# A nanobody against the helix and strand of HpxZ

An arginine stands out from the site studied here on the bacterial oxalurate catabolism protein HpxZ. It projects from an alanine-rich helix, beside a leucine-rich patch where a loop runs into a strand. All structures were computed, and every effect comes from comparing modelled interfaces rather than from measurement.

Target: MIAPGDIDAPEVLAELAAIFRDYERALMDNDVAALNRYFWADARVTRYGIADRQWGIDELVAYRAATPAPNFTRSLHHLRLHAFGPDLAVAQVEFLRSDTPLRGFQTQTWARLPEGWRIVAAHVSMIAFEDKA

Starting nanobody, numbered sequentially rather than by an antibody scheme: QVQLQESGGGLVQAGGSLRLSCAASGSISSIYLMGWYRQAPGKQRELVAHSLSTGTTKYADSVKGRFTISRDNAKNTVYLQMNSLKPEDTAVYYCNAEVFLPGRGIQEYWGQGTQVTVSS

A model of the two together, with the target as the first chain:
């Protein structure tokens, strides 16, 4: 059972912020090796994308290999990181891309495995949405 | 809050070396990135190098191979070793830290800056 005092430990959030920052770099650089390493190397990992879906690491590796580098920039907004104990976390962020008026919404579930922090589930959507001031 | 204190700037001949230090204090457990920016007169502040708390580093193209960023986590200090200095490296060098706070998001902290002058 996770006690309230074990939620959002500053050191754990700093680790998550660092790997999240590098994930964004890897995504925008199309650093396929880094992107594959950030995902859980297991048949149970999932990614639901804007227009696709991958079940298992083999589908994710194939997806990354087939995906061209982004030809847009994006800005990140409203980053939310929460850790539940030292080994489980959720990262959520909104994004805007230079090539569309749609707003992106991204959620990742991270687990600290023996090999390091890994995404075990991911979901990304883009919808028409006005952010209130 | 995070406070950053730079040291190690000064005057040096072209081809020489300097080592900058930046010590962090305060809420240091929340820092996930420390780095160096520089600003020459009449120019915009630019990234020189940064280091994530995980050890990953990034360098501006203009300094790759000449500058090295490193961290001493026990001292909460980041270093910039600057070798083969050129007159165009002349600038005020600023230490920077990024912190994530629940409810606030990413917050940036800056040192006061240290002058580096490279004479020909």
């Amino acid at each position: 059972m996770i006690a309230p005092g074990d939620i959002d430990a500053p050191e754990v959030l700093a680790e998550l912020a660092a790997i999240f920052r590098d994930y964004e770099r890897a995504l925008m650089d199309n650093d396929v090796a880094a992107l594959n390493r950030y995902f859980w190397a297991d048949a149970r990992v999932t990614r639901y994308g804007i227009a696709d879906r991958q079940w298992g690491i083999d589908e994710l590796v194939a997806y990354r290999a087939a995906t061209p580098a982004p030809n847009f920039t994006r800005s990140l907004h409203h980053l939310r990181l929460h850790a539940f104990g030292p080994d489980l976390a959720v990262a959520q962020v909104e994004f805007l891309r230079s090539d569309t008026p749609l707003r992106g919404f991204q959620t990742q579930t991270w687990a600290r495995l023996p090999e390091g922090w890994r995404i075990v589930a991911a979901h990304v959507s883009m919808i028409a949405f006005e952010d209130k001031a | 809050q995070v406070q950053l204190q730079e040291s190690g700037g000064g005057l040096v001949q072209a081809g020489g070396s300097l080592r900058l230090s930046c010590a962090a204090s305060g809420s240091i457990s929340s820092i996930y990135l420390m780095g160096w920016y520089r600003q020459a007169p009449g120019k915009q502040r630019e990234l020189v190098a940064h280091s994530l708390s995980t050890g990953t580093t990034k360098y501006a193209d203009s300094v790759k191979g000449r500058f090295t960023i490193s961290r001493d986590n026990a001292k909460n200090t980041v270093y910039l070793q600057m070798n083969s200095l050129k007159p165009e490296d002349t600038a005020v060098y600023y230490c920077n830290a990024e912190v994530f706070l629940p409810g606030r998001g990413i917050q940036e902290y800056w040192g006061q800056g240290t002058q580096v002058t490279v004479s020909s």

At the start, binder S29 and Y32 (CDR1) and L52 (CDR2) lay along the target helix. In CDR3, E98 paired with the target arginine, R21, while F100, P102 and I106 covered the patch around target L13 and L79. Each step began from the best design so far and was compared with it.

## CDR1 and CDR2 along the helix

S53N/T54D sharply reduced predicted binding. These CDR2 residues had only grazed the target, S53 at A14 and A18, and T54 at A18 and I19. The variant could not be placed reliably, so its contacts are unknown, but a charged aspartate may suit this nonpolar stretch poorly.

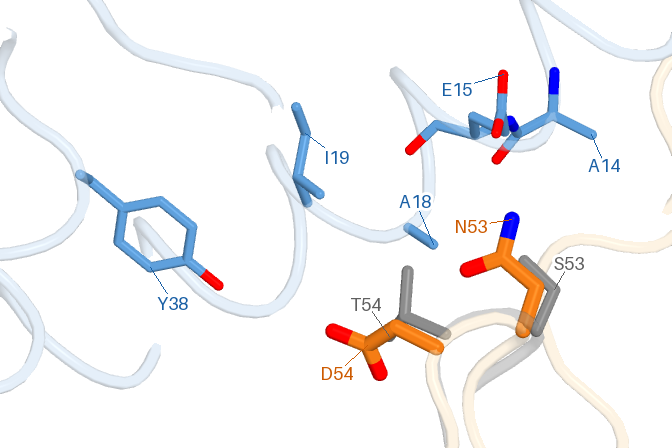
S53N/T54D near target A14, A18 and I19, with old side chains gray, new ones orange and target residues blue. Dashes in these pictures mark polar contacts in a single prediction; a bond that most other predictions lack is treated as absent in the text.

With S30L/Y32D in CDR1, the design ranked far lower. S30 had brushed target P10 and A14, while Y32 had lain across A14, A17 and A18. Alanines leave a flat surface that a ring can cover and a short carboxylate cannot, which may be why no dependable binding mode emerged.

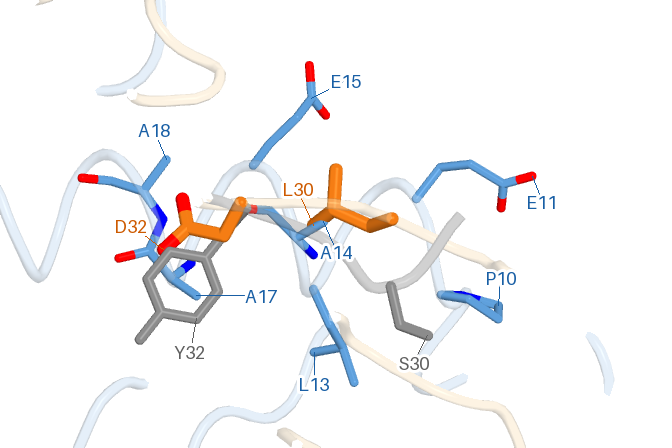
S30L/Y32D beside target P10, A14, A17 and A18.

## The arginine and its surroundings

E98A/F100N was predicted to destabilize the complex severely. It removed both the carboxylate paired with target R21 and the ring resting against L13, L79, R80 and L81. Either loss could account for the uncertain placement of CDR3 and the rest of the binder.

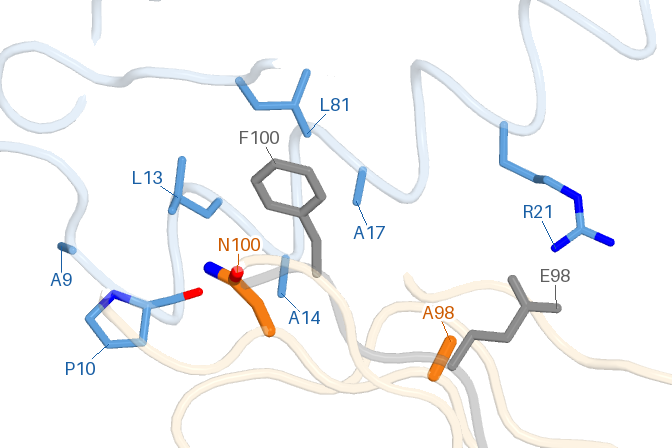
E98A/F100N with target L13, R21 and L81.

After S53D/E108Q, predicted binding fell steeply and no clear pose remained. E108 in CDR3 had made no lasting contact, and S53 only a faint one. Charge beside target A14 and A18 may be costly, though such sparse contacts explain little.

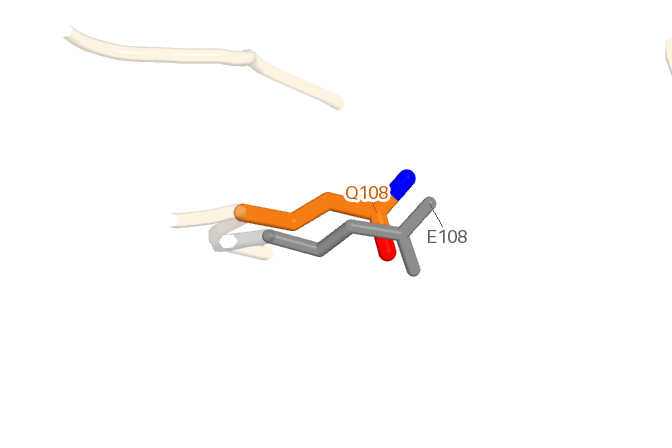
E108Q, with no target residue near enough to be drawn.

L33E/L52F also ranked far lower. L33 in CDR1 had skimmed target R21, and L52 had nestled against A18, R21 and D22. Glutamate could in principle pair with the arginine, but no credible complex was modelled. The ring may have crowded the helix, or the lost leucine may have supported CDR1.

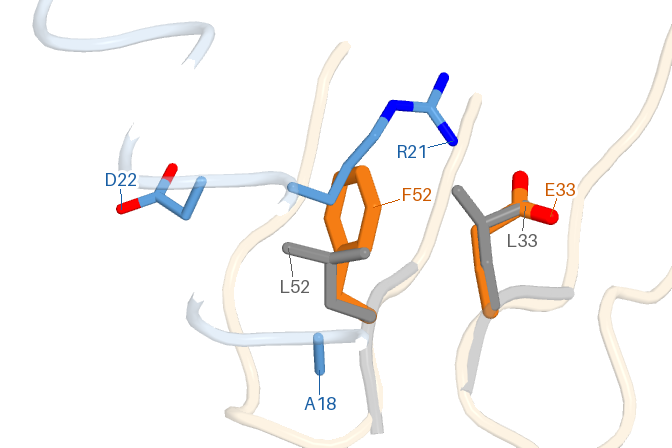
L33E/L52F facing target A18, R21 and D22.

## The leucine patch and the helix face

Predicted binding was greatly reduced by S30T/F100L, which left the binder's placement in doubt. Threonine was a modest change at the fringe near target P10 and A14. Leucine kept position 100 hydrophobic but gave up the flat ring, suggesting that shape matters against L13 and L79–L81.

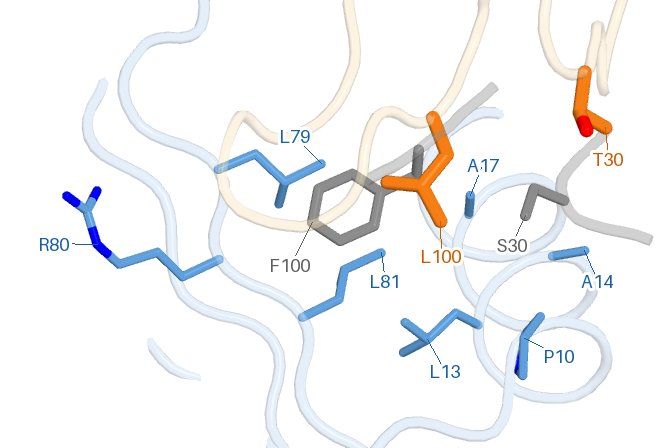
S30T/F100L near target P10, L13, L79, R80 and L81.

S29H/L52F was predicted to be strongly destabilizing. Rings replaced the serine against target E11 and the leucine against A18, R21 and D22, and no trustworthy pose resulted. L52F had now fared badly with different partners, pointing to limited room there without proving it.

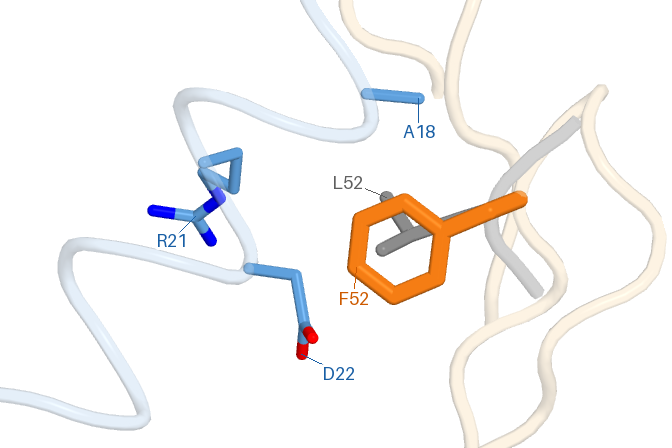
L52F beside target A18, R21 and D22.

The CDR3 pair E98Q/L101D ranked far below the best design so far, with its orientation unresolved. Glutamine resembles glutamate in shape but cannot form the salt bridge to target R21. L101 had no persistent target contact, although an aspartate there might have disturbed the loop.

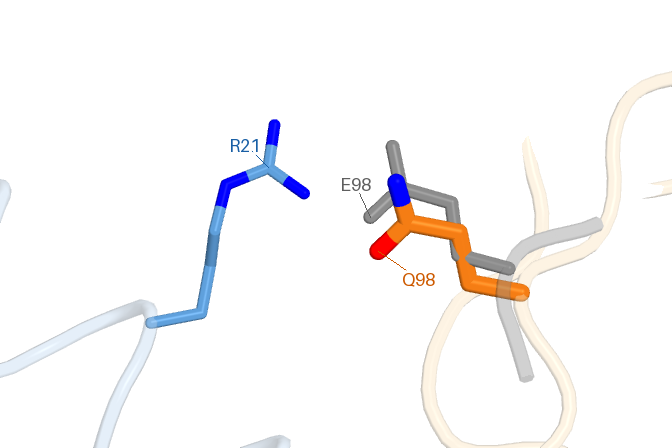
E98Q next to target R21.

S29Y/Y32F reduced predicted binding by a wide margin, giving no reliable complex. It put a bulky ring where serine had met target E11 and removed the hydroxyl from the ring over A14, A17 and A18. No hydrogen bond to the target had been seen for Y32, so the contacts leave the cause open.

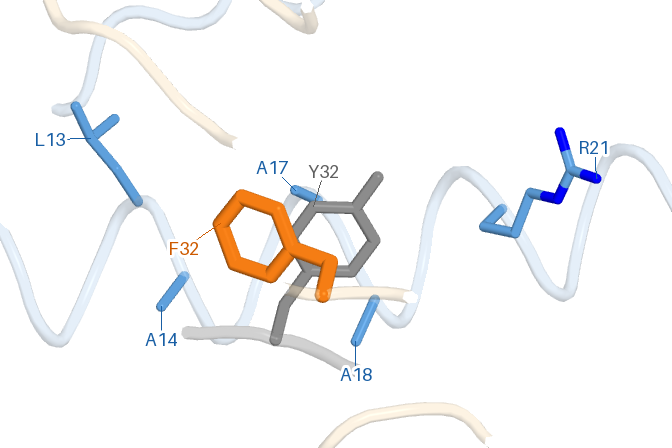
Y32F over target A14, A17 and A18.

For S30Y/L52P, the prediction was a much less stable complex, and the binding mode was unclear. Tyrosine added bulk near target P10 and A14. Proline shortened the side chain that had reached A18, R21 and D22, and may also have bent CDR2.

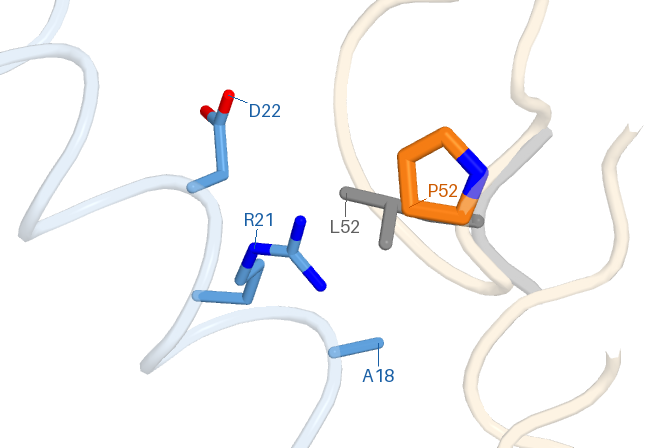
L52P with target A18, R21 and D22.

L52V/F100W ranked far lower and could not be positioned with confidence. Both sites stayed hydrophobic, but valine may have fallen short of the target helix, and tryptophan may have been too broad for the space between L13 and L79–L81.

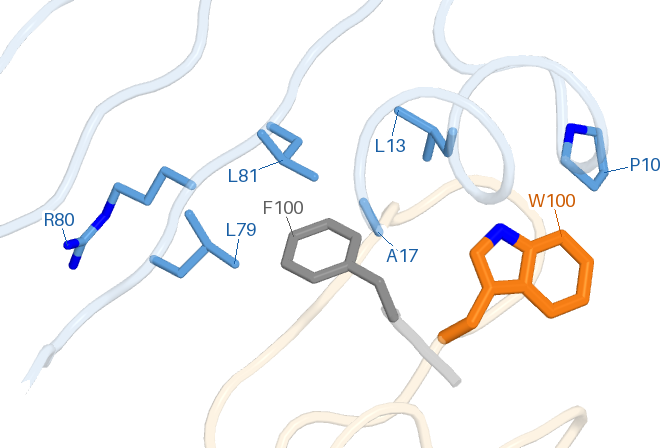
F100W among target L13, L79, R80 and L81.

T56N/F100Y improved predicted binding and became the best design so far. Y100 kept the ring's contacts with target L13, L79, R80 and L81 and added hydrogen bonds to the backbone of L79 and L81. Its hydroxyl presumably satisfied exposed peptide groups at the start of the strand. N56 in CDR2 only grazed D22, as threonine had. The contacts point to the tyrosine, but neither replacement was tested alone.

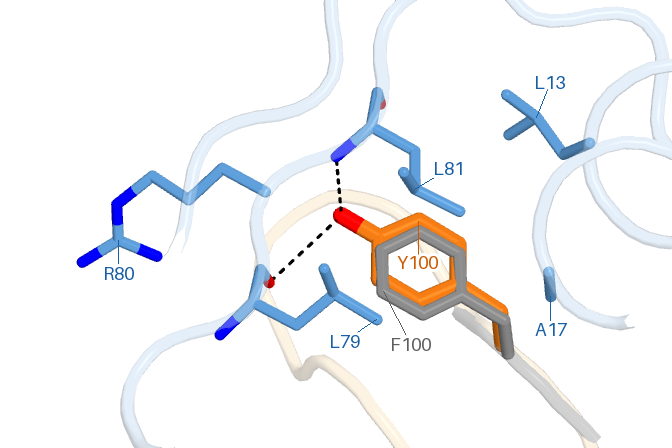
F100Y among target L13, A17, L79, R80 and L81.

## R21 and the helix leading up to it

H50Q/L52K, made with N56 and Y100 in place, greatly reduced predicted binding and left no convincing pose. H50 in CDR2 had lightly touched target R21. Lysine at 52 might have reached D22, but it also brought positive charge toward R21 and replaced the leucine's nonpolar fit.

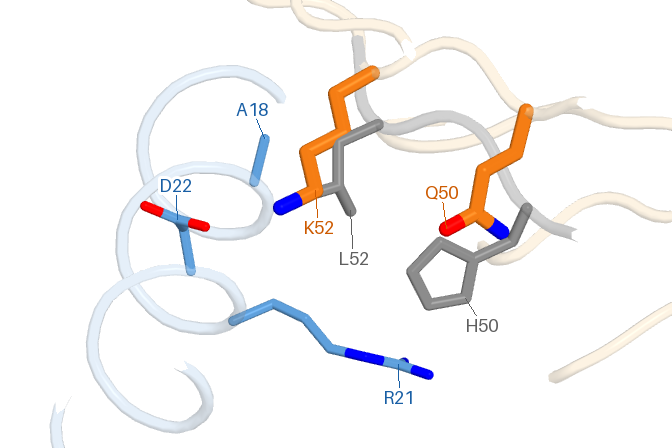
H50Q/L52K near target A18, R21 and D22.

S30M/E98W was predicted to weaken the complex drastically, and its geometry was uncertain. Methionine lengthened the side chain near target P10 and A14. Tryptophan can stack with arginine, but here it apparently could not stand in for the salt bridge to R21.

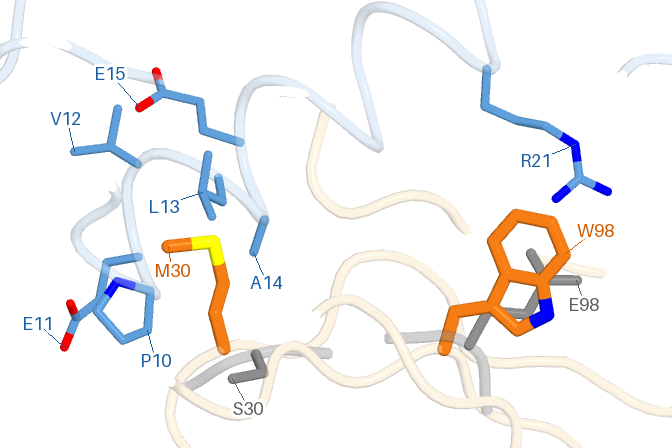
S30M/E98W with target P10, A14 and R21.

S29I/H50E ranked higher and was carried forward. E50 turned the histidine's faint contact with target R21 into a salt bridge, plausibly because arginine's broad charged group can be shared between carboxylates. I29 lay against E11, as serine had, offering more nonpolar surface. The charge pair is the more visible gain, though its share cannot be separated.

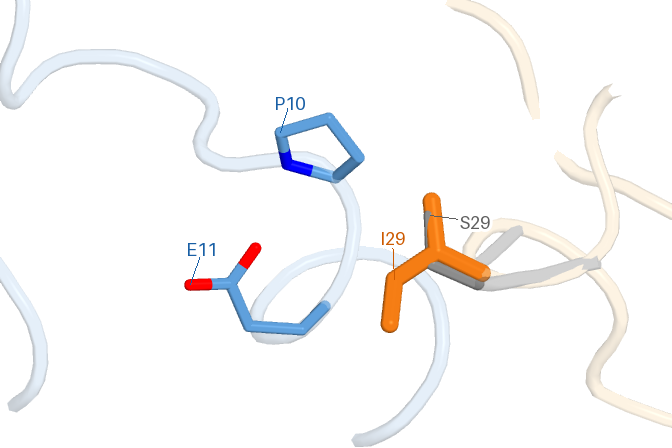
S29I beside target P10 and E11.

Y32F/G105K, added to that design, sharply reduced predicted binding and gave no dependable pose. The ring over target A14, A17 and A18 again lost its hydroxyl. G105 had skimmed L79, and lysine there may have restricted the CDR3 turn or placed charge against the leucine patch.

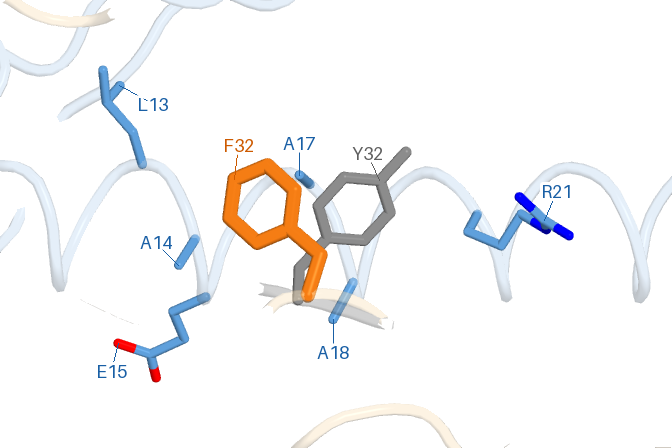
Y32F above target A14, A17 and A18.

## The assembled interface

The best design overall carried S29I/H50E/T56N/F100Y and ranked far above the start, with moderate confidence in its predicted interface. In this model, N56 also formed a hydrogen bond to target D22.

Final nanobody: QVQLQESGGGLVQAGGSLRLSCAASGSIISIYLMGWYRQAPGKQRELVAESLSTGNTKYADSVKGRFTISRDNAKNTVYLQMNSLKPEDTAVYYCNAEVYLPGRGIQEYWGQGTQVTVSS

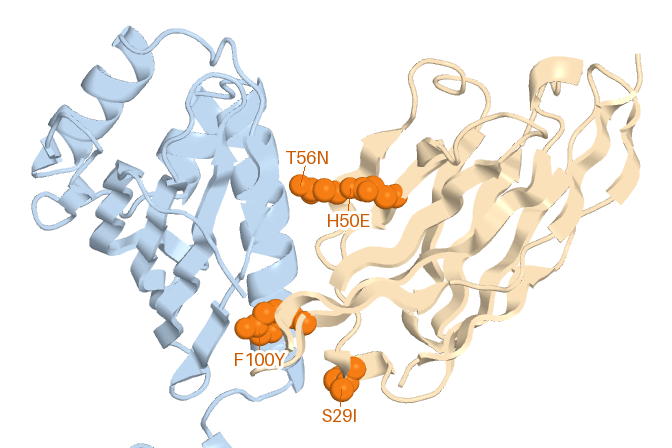
The whole final complex, with the target pale blue, the binder pale orange and side chains that differ from the start as orange spheres.

## What the site favors

The predictions favor acidic side chains around target R21, supplied by binder E50 and E98. At the patch formed by target L13 and L79–L81, they favor tyrosine at binder position 100, combining a flat ring with hydrogen bonding to the backbone, flanked by nonpolar P102 and I106. Along the helix, the preferred binder had Y32 over the alanines, L52 against A18, R21 and D22, I29 beside E11 and polar N56 near D22.

The predictions argue against removing the charge at binder 98, replacing Y32 or L52 even conservatively, or putting asparagine, leucine or tryptophan at 100. Larger residues at 30 and 53, rings at 29 and added charge near the target's alanines also appeared only in lower-ranked designs. Because replacements always came in pairs, these cautions are inferences rather than isolated effects.